Interviewer: A phenylalanine on a helix sits in the middle of this site, on an HK97 gp10 family phage protein from Erysipelotrichaceae.

The target is: MKVEMLSTEVEKIFGECVRIANAANEETLNEVSKEALRIAQDNAPKRFGDYEKTLKRKKTKDQNGEAEYTVYASGSGGSLSHLLENGHASRNGGFVSGKPHFKPAMDHANSKLEEDFKKKLNEKL

The starting minibinder is: MKKYKKVSKKALKEAVKSIAELILKYPHIPLDKDGRPIPVNERDYEDGPSEEDLEQAKKNFAEALKQ

How do they meet?

Designer: All the structures and binding effects here are computed, so read them as predictions, not measurements. That phenylalanine, target F14, touches binder I19 in helix 1, P37 in the loop, and L54, K58 and F61 in helix 2. The loop's backbone also hydrogen-bonds to target N22 and N25.

Interviewer: How does the binder mutant K13->Y with A62->M compare with the start?

Designer: It falls far short in predicted affinity. In helix 1, K13 rests against target L125, while A62 in helix 2 grazes target V10. The mutant has no reliable modelled placement, so contacts cannot explain the loss.

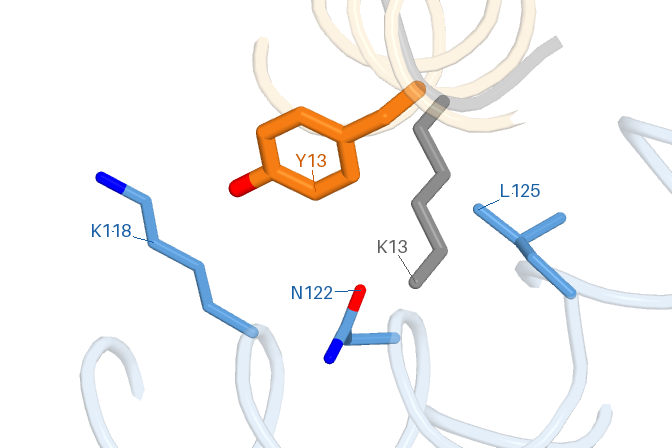
K13->Y near target K118, N122 and L125, with the old side chain gray, the new one orange and target residues blue. Each close-up shows one of several predicted models, with close polar atoms joined by dashes; only those that persist from model to model count as bonds in the text.

Interviewer: Do the loop mutations P27->G and H28->F tighten or loosen the complex?

Designer: They tighten the modelled complex, and both carry forward. Position 27 keeps its backbone hydrogen bond to target N25. Where H28 meets only target E66, F28 also covers target N64 and G65. Glycine's flexibility may help the ring settle there, but neither mutation is tested alone.

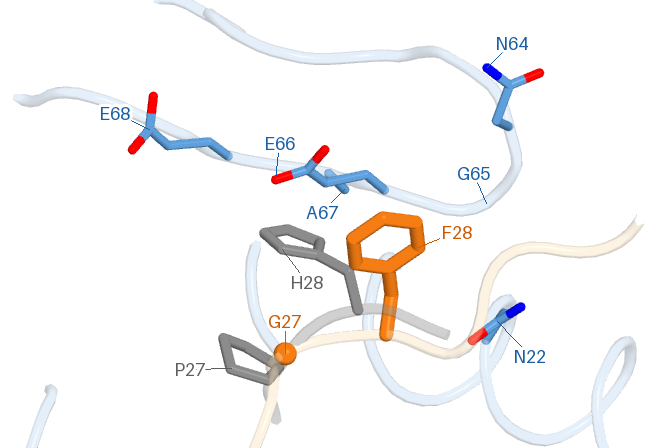
P27->G and H28->F near target N22, N64, G65 and E66.

Interviewer: Quick check on V16->W with A57->E: gain, loss, or wash?

Designer: A large predicted loss against the best design so far. W16 keeps valine's contacts with target C17, L121 and L125 and adds target I20, but its helix 1 neighbours L12 and K13 lose packing, perhaps wedged away by the bulky ring. In helix 2, E57 puts a charge against target F14.

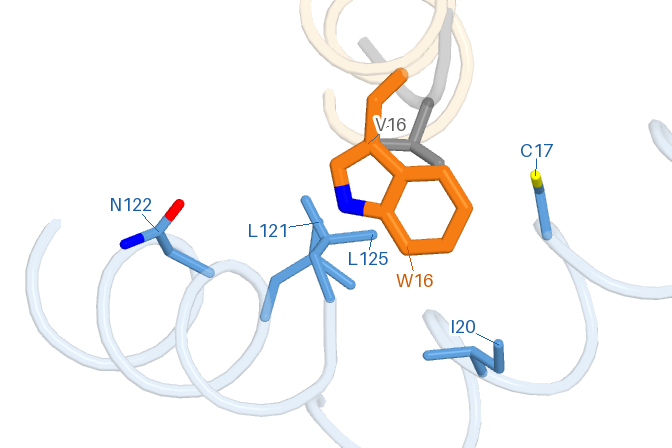
V16->W near target C17, I20, L121 and L125.

Interviewer: Give me a call on L12->P with A62->R: keep, cut, or indifferent?

Designer: Cut; predicted binding worsens greatly. Proline gives up leucine's contacts with target C17 and L125 and, lacking a backbone NH, probably disturbs helix 1. R62 does settle against target V10.

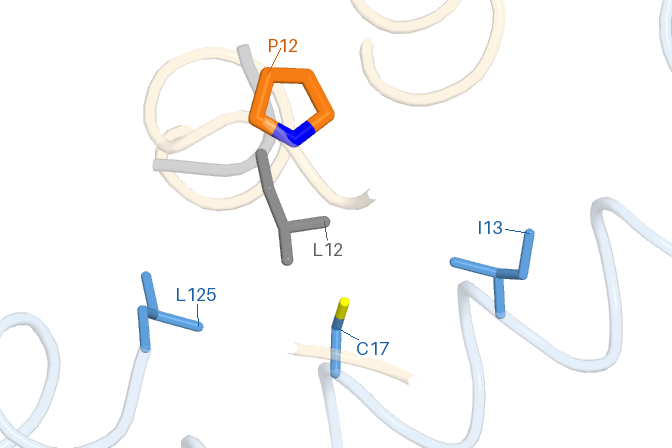
L12->P near target I13, C17 and L125.

Interviewer: Tell me whether I23->M with A57->K affects binding.

Designer: It seems to: modelled binding weakens sharply. In helix 1, M23 touches target A21, N22, N25 and F117 just as isoleucine does. However, K57 loses alanine's contact with target F14, and binder L12 leaves target C17 and L125, suggesting that the helices sit less snugly.

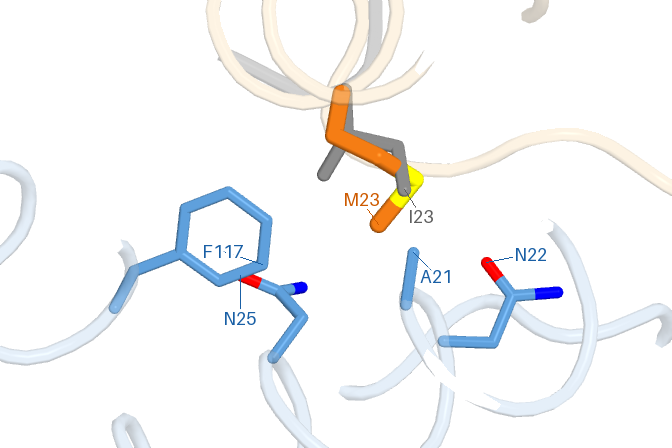
I23->M near target A21, N22, N25 and F117.

Interviewer: How does K13->L with A20->L compare with the best design so far?

Designer: It matches closely in predicted affinity, so neither is adopted. L13 touches target N122 and L125 as lysine does. Further along helix 1, L20 keeps target F117 and adds target K118, but binder V16 loses target L121. The changes may cancel.

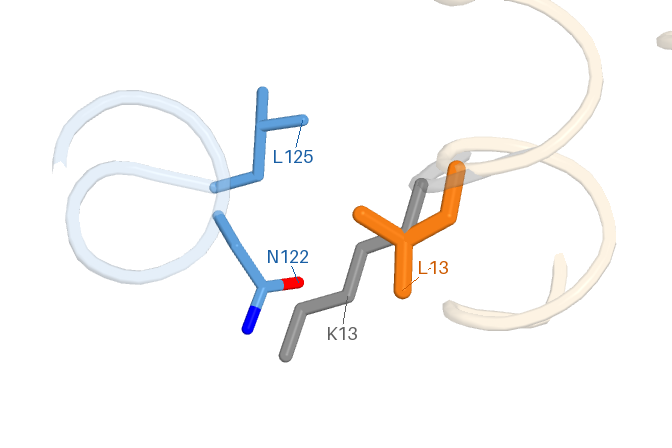
K13->L near target N122 and L125.

Interviewer: Does F28->K with I29->W tighten or loosen the complex?

Designer: It loosens it greatly in the model. K28 forms a salt bridge with target E66 but loses target N64. W29 retains target V18 and the backbone hydrogen bond to target N22, and reaches target F14. Perhaps an exposed salt bridge poorly replaces ring packing, or tryptophan strains the loop.

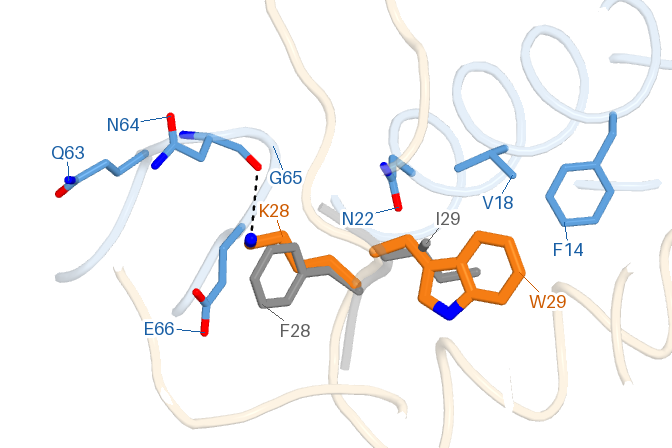
F28->K and I29->W near target F14, V18, N22, N64 and E66.

Interviewer: Y4->W with A57->Y: gain, loss, or wash?

Designer: A predicted loss. Near the binder's N-terminus, W4 keeps target I13 and adds target E16. But position 57 loses target F14, and binder L12 loses target L125. Tyrosine may be too large to fit where alanine does.

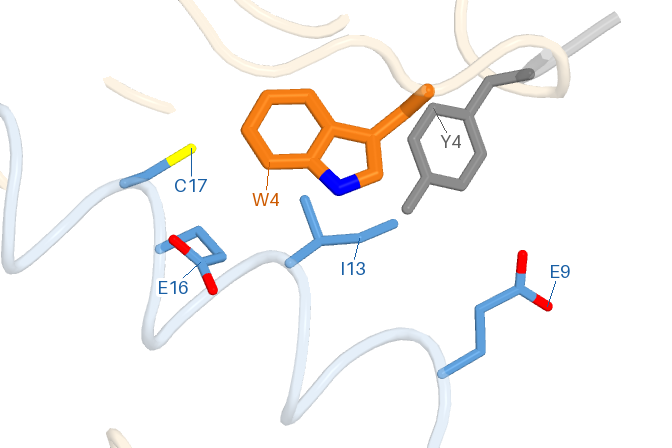
Y4->W near target E9, I13, E16 and C17.

Interviewer: Your call on K13->E with F61->I: keep, cut, or indifferent?

Designer: Cut; computed binding is far worse. E13 loses lysine's contacts with target N122 and L125. F61 spans target I13, F14 and C17, whereas I61 trades that cysteine for target V10. Binder L12 also leaves target C17, so uncovering this nonpolar spot may be costly.

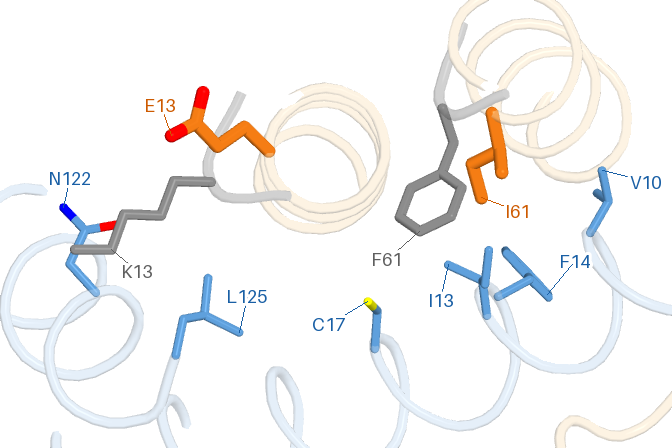
K13->E and F61->I near target I13, F14, C17, N122 and L125.

Interviewer: Does L24->A with F61->M affect binding?

Designer: It appears to: predicted binding weakens. Shortening L24 in helix 1 keeps target E114 but loses target F117. M61 retains the ring's partners, though binder L12 loses target C17. Thinner hydrophobic packing is a plausible cause.

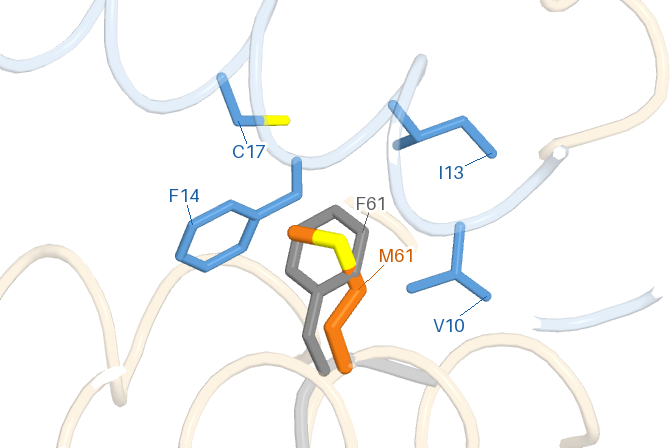
F61->M near target V10, I13, F14 and C17.

Interviewer: How does M1->F with F28->Y compare with the best design so far?

Designer: Predicted affinity is about level, and neither carries forward. M1 only brushes the target, while F1 lies against target E16, C17 and I20. Y28 holds target G65 and E66 but loses target N64. Either ring seems acceptable at 28, unless the two effects offset.

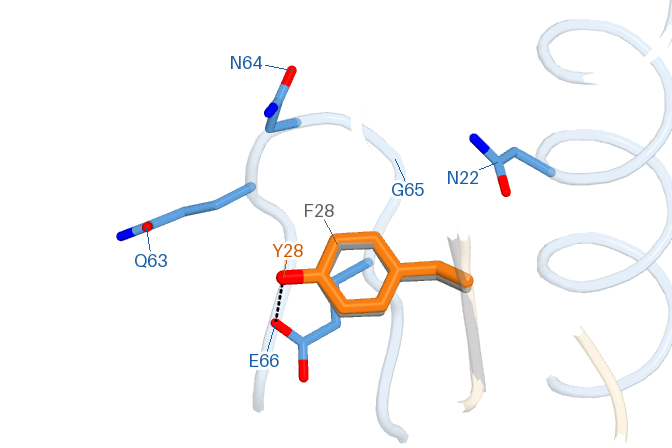
F28->Y near target N64, G65 and E66.

Interviewer: Is the complex tighter or looser with M1->H and F61->W?

Designer: Much looser, as modelled. H1 finds no lasting contact. W61 keeps target I13 and F14 but swaps target C17 for V10, and binder L12 loses that cysteine too. This echoes the isoleucine mutant, suggesting that shape matters more than bulk at 61.

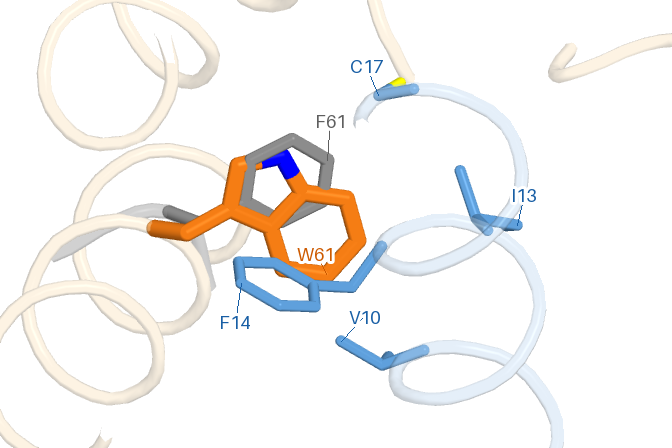
F61->W near target V10, I13, F14 and C17.

Interviewer: Gain, loss, or wash for L12->Q with G27->T?

Designer: A large predicted loss. With no trustworthy placement for this mutant, any explanation is tentative. Polar glutamine may suit target C17 and L125 less than leucine, and threonine may restrict the backbone that bonds to target N25.

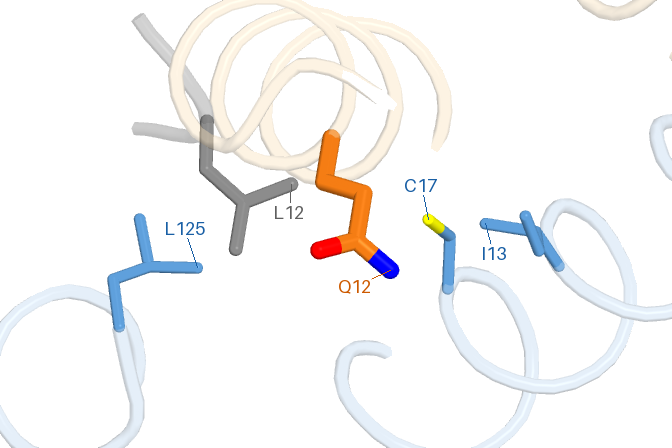
L12->Q near target I13, C17 and L125.

Interviewer: Keep, cut, or indifferent on G27->Q with A57->I?

Designer: Cut; expected binding drops steeply. Q27 still hydrogen-bonds through its backbone to target N25, and I57 still touches target F14, so the contacts don't explain it. Both mutations enlarge a small residue, and either could be responsible.

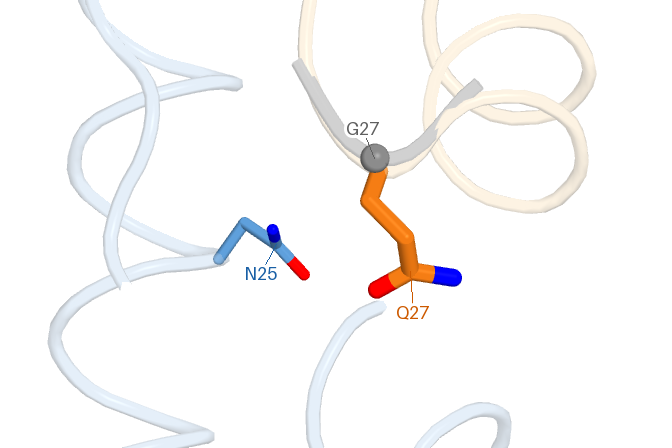
G27->Q near target N25.

Interviewer: Tell me whether K9->Y with D34->N affects binding.

Designer: It seems to: predicted binding improves, and both carry forward. In helix 1, K9 hardly reaches target L125, whereas Y9 lies against it and hydrogen-bonds to the backbone of target N122. Tyrosine offers both a broad ring and a hydroxyl. Loop position 34 has no stable contact before or after, but nearby binder L31 trades target V18 for N64 and G65, gaining a backbone hydrogen bond with that asparagine. Either mutation could contribute.

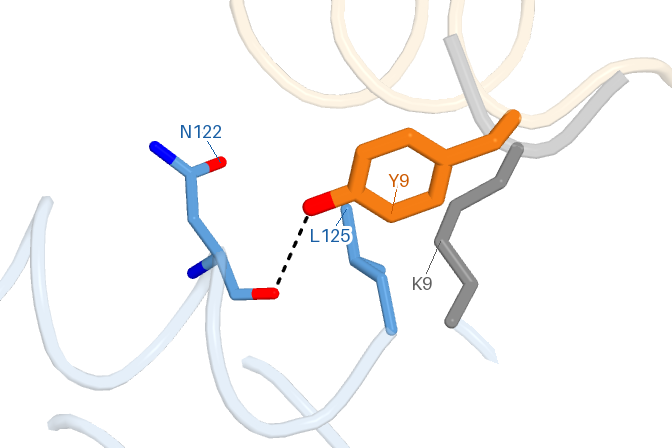
K9->Y near target N122 and L125.

Interviewer: How does R36->N with D53->E compare with the best design so far?

Designer: It falls short in predicted affinity. In the loop, N36 hydrogen-bonds to target R19, which arginine only skims, while position 53 in helix 2 stays off the target. Binder L31 loses packing against target N64, and binder D47 nears the like charge of target E66, which may outweigh the new bond.

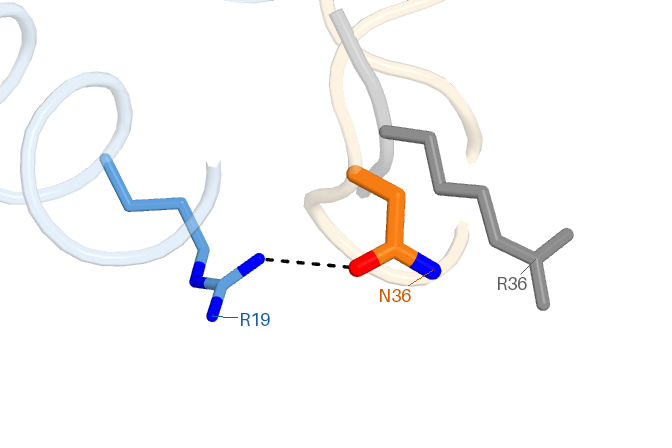
R36->N near target R19.

Interviewer: Which design is best overall?

Designer: The one carrying K9->Y, P27->G, H28->F and D34->N. It is predicted to bind far better than the start, with a confidently modelled interface.

Its sequence is: MKKYKKVSYKALKEAVKSIAELILKYGFIPLDKNGRPIPVNERDYEDGPSEEDLEQAKKNFAEALKQ

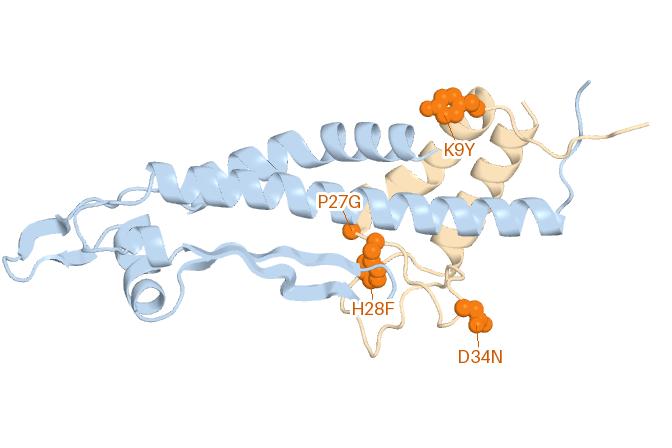
The whole final complex, with the target pale blue, the binder pale orange and side chains that differ from the start as orange spheres.

Interviewer: What does this target want from a binder?

Designer: The predictions favor closely fitted hydrophobic side chains. Binder L12, V16, I19, A20, I23 and L24 cover the surface around target C17, F117, L121 and L125, with Y9 adding a ring and a hydrogen bond. In helix 2, they favor small A57 and aromatic F61 against target F14, with binder K58 forming a salt bridge to target E11. In the loop, they favor glycine at 27, phenylalanine or tyrosine at 28, and backbone hydrogen bonds to target R19, N22, N25 and N64.

Because the mutations come in pairs, individual blame is uncertain. Still, the predictions argue against proline or a polar residue at binder position 12, tryptophan at 16, larger side chains at 27 or 57, and replacing F61. Avoid gaining a new contact at the cost of existing packing on target F14, C17 and L125.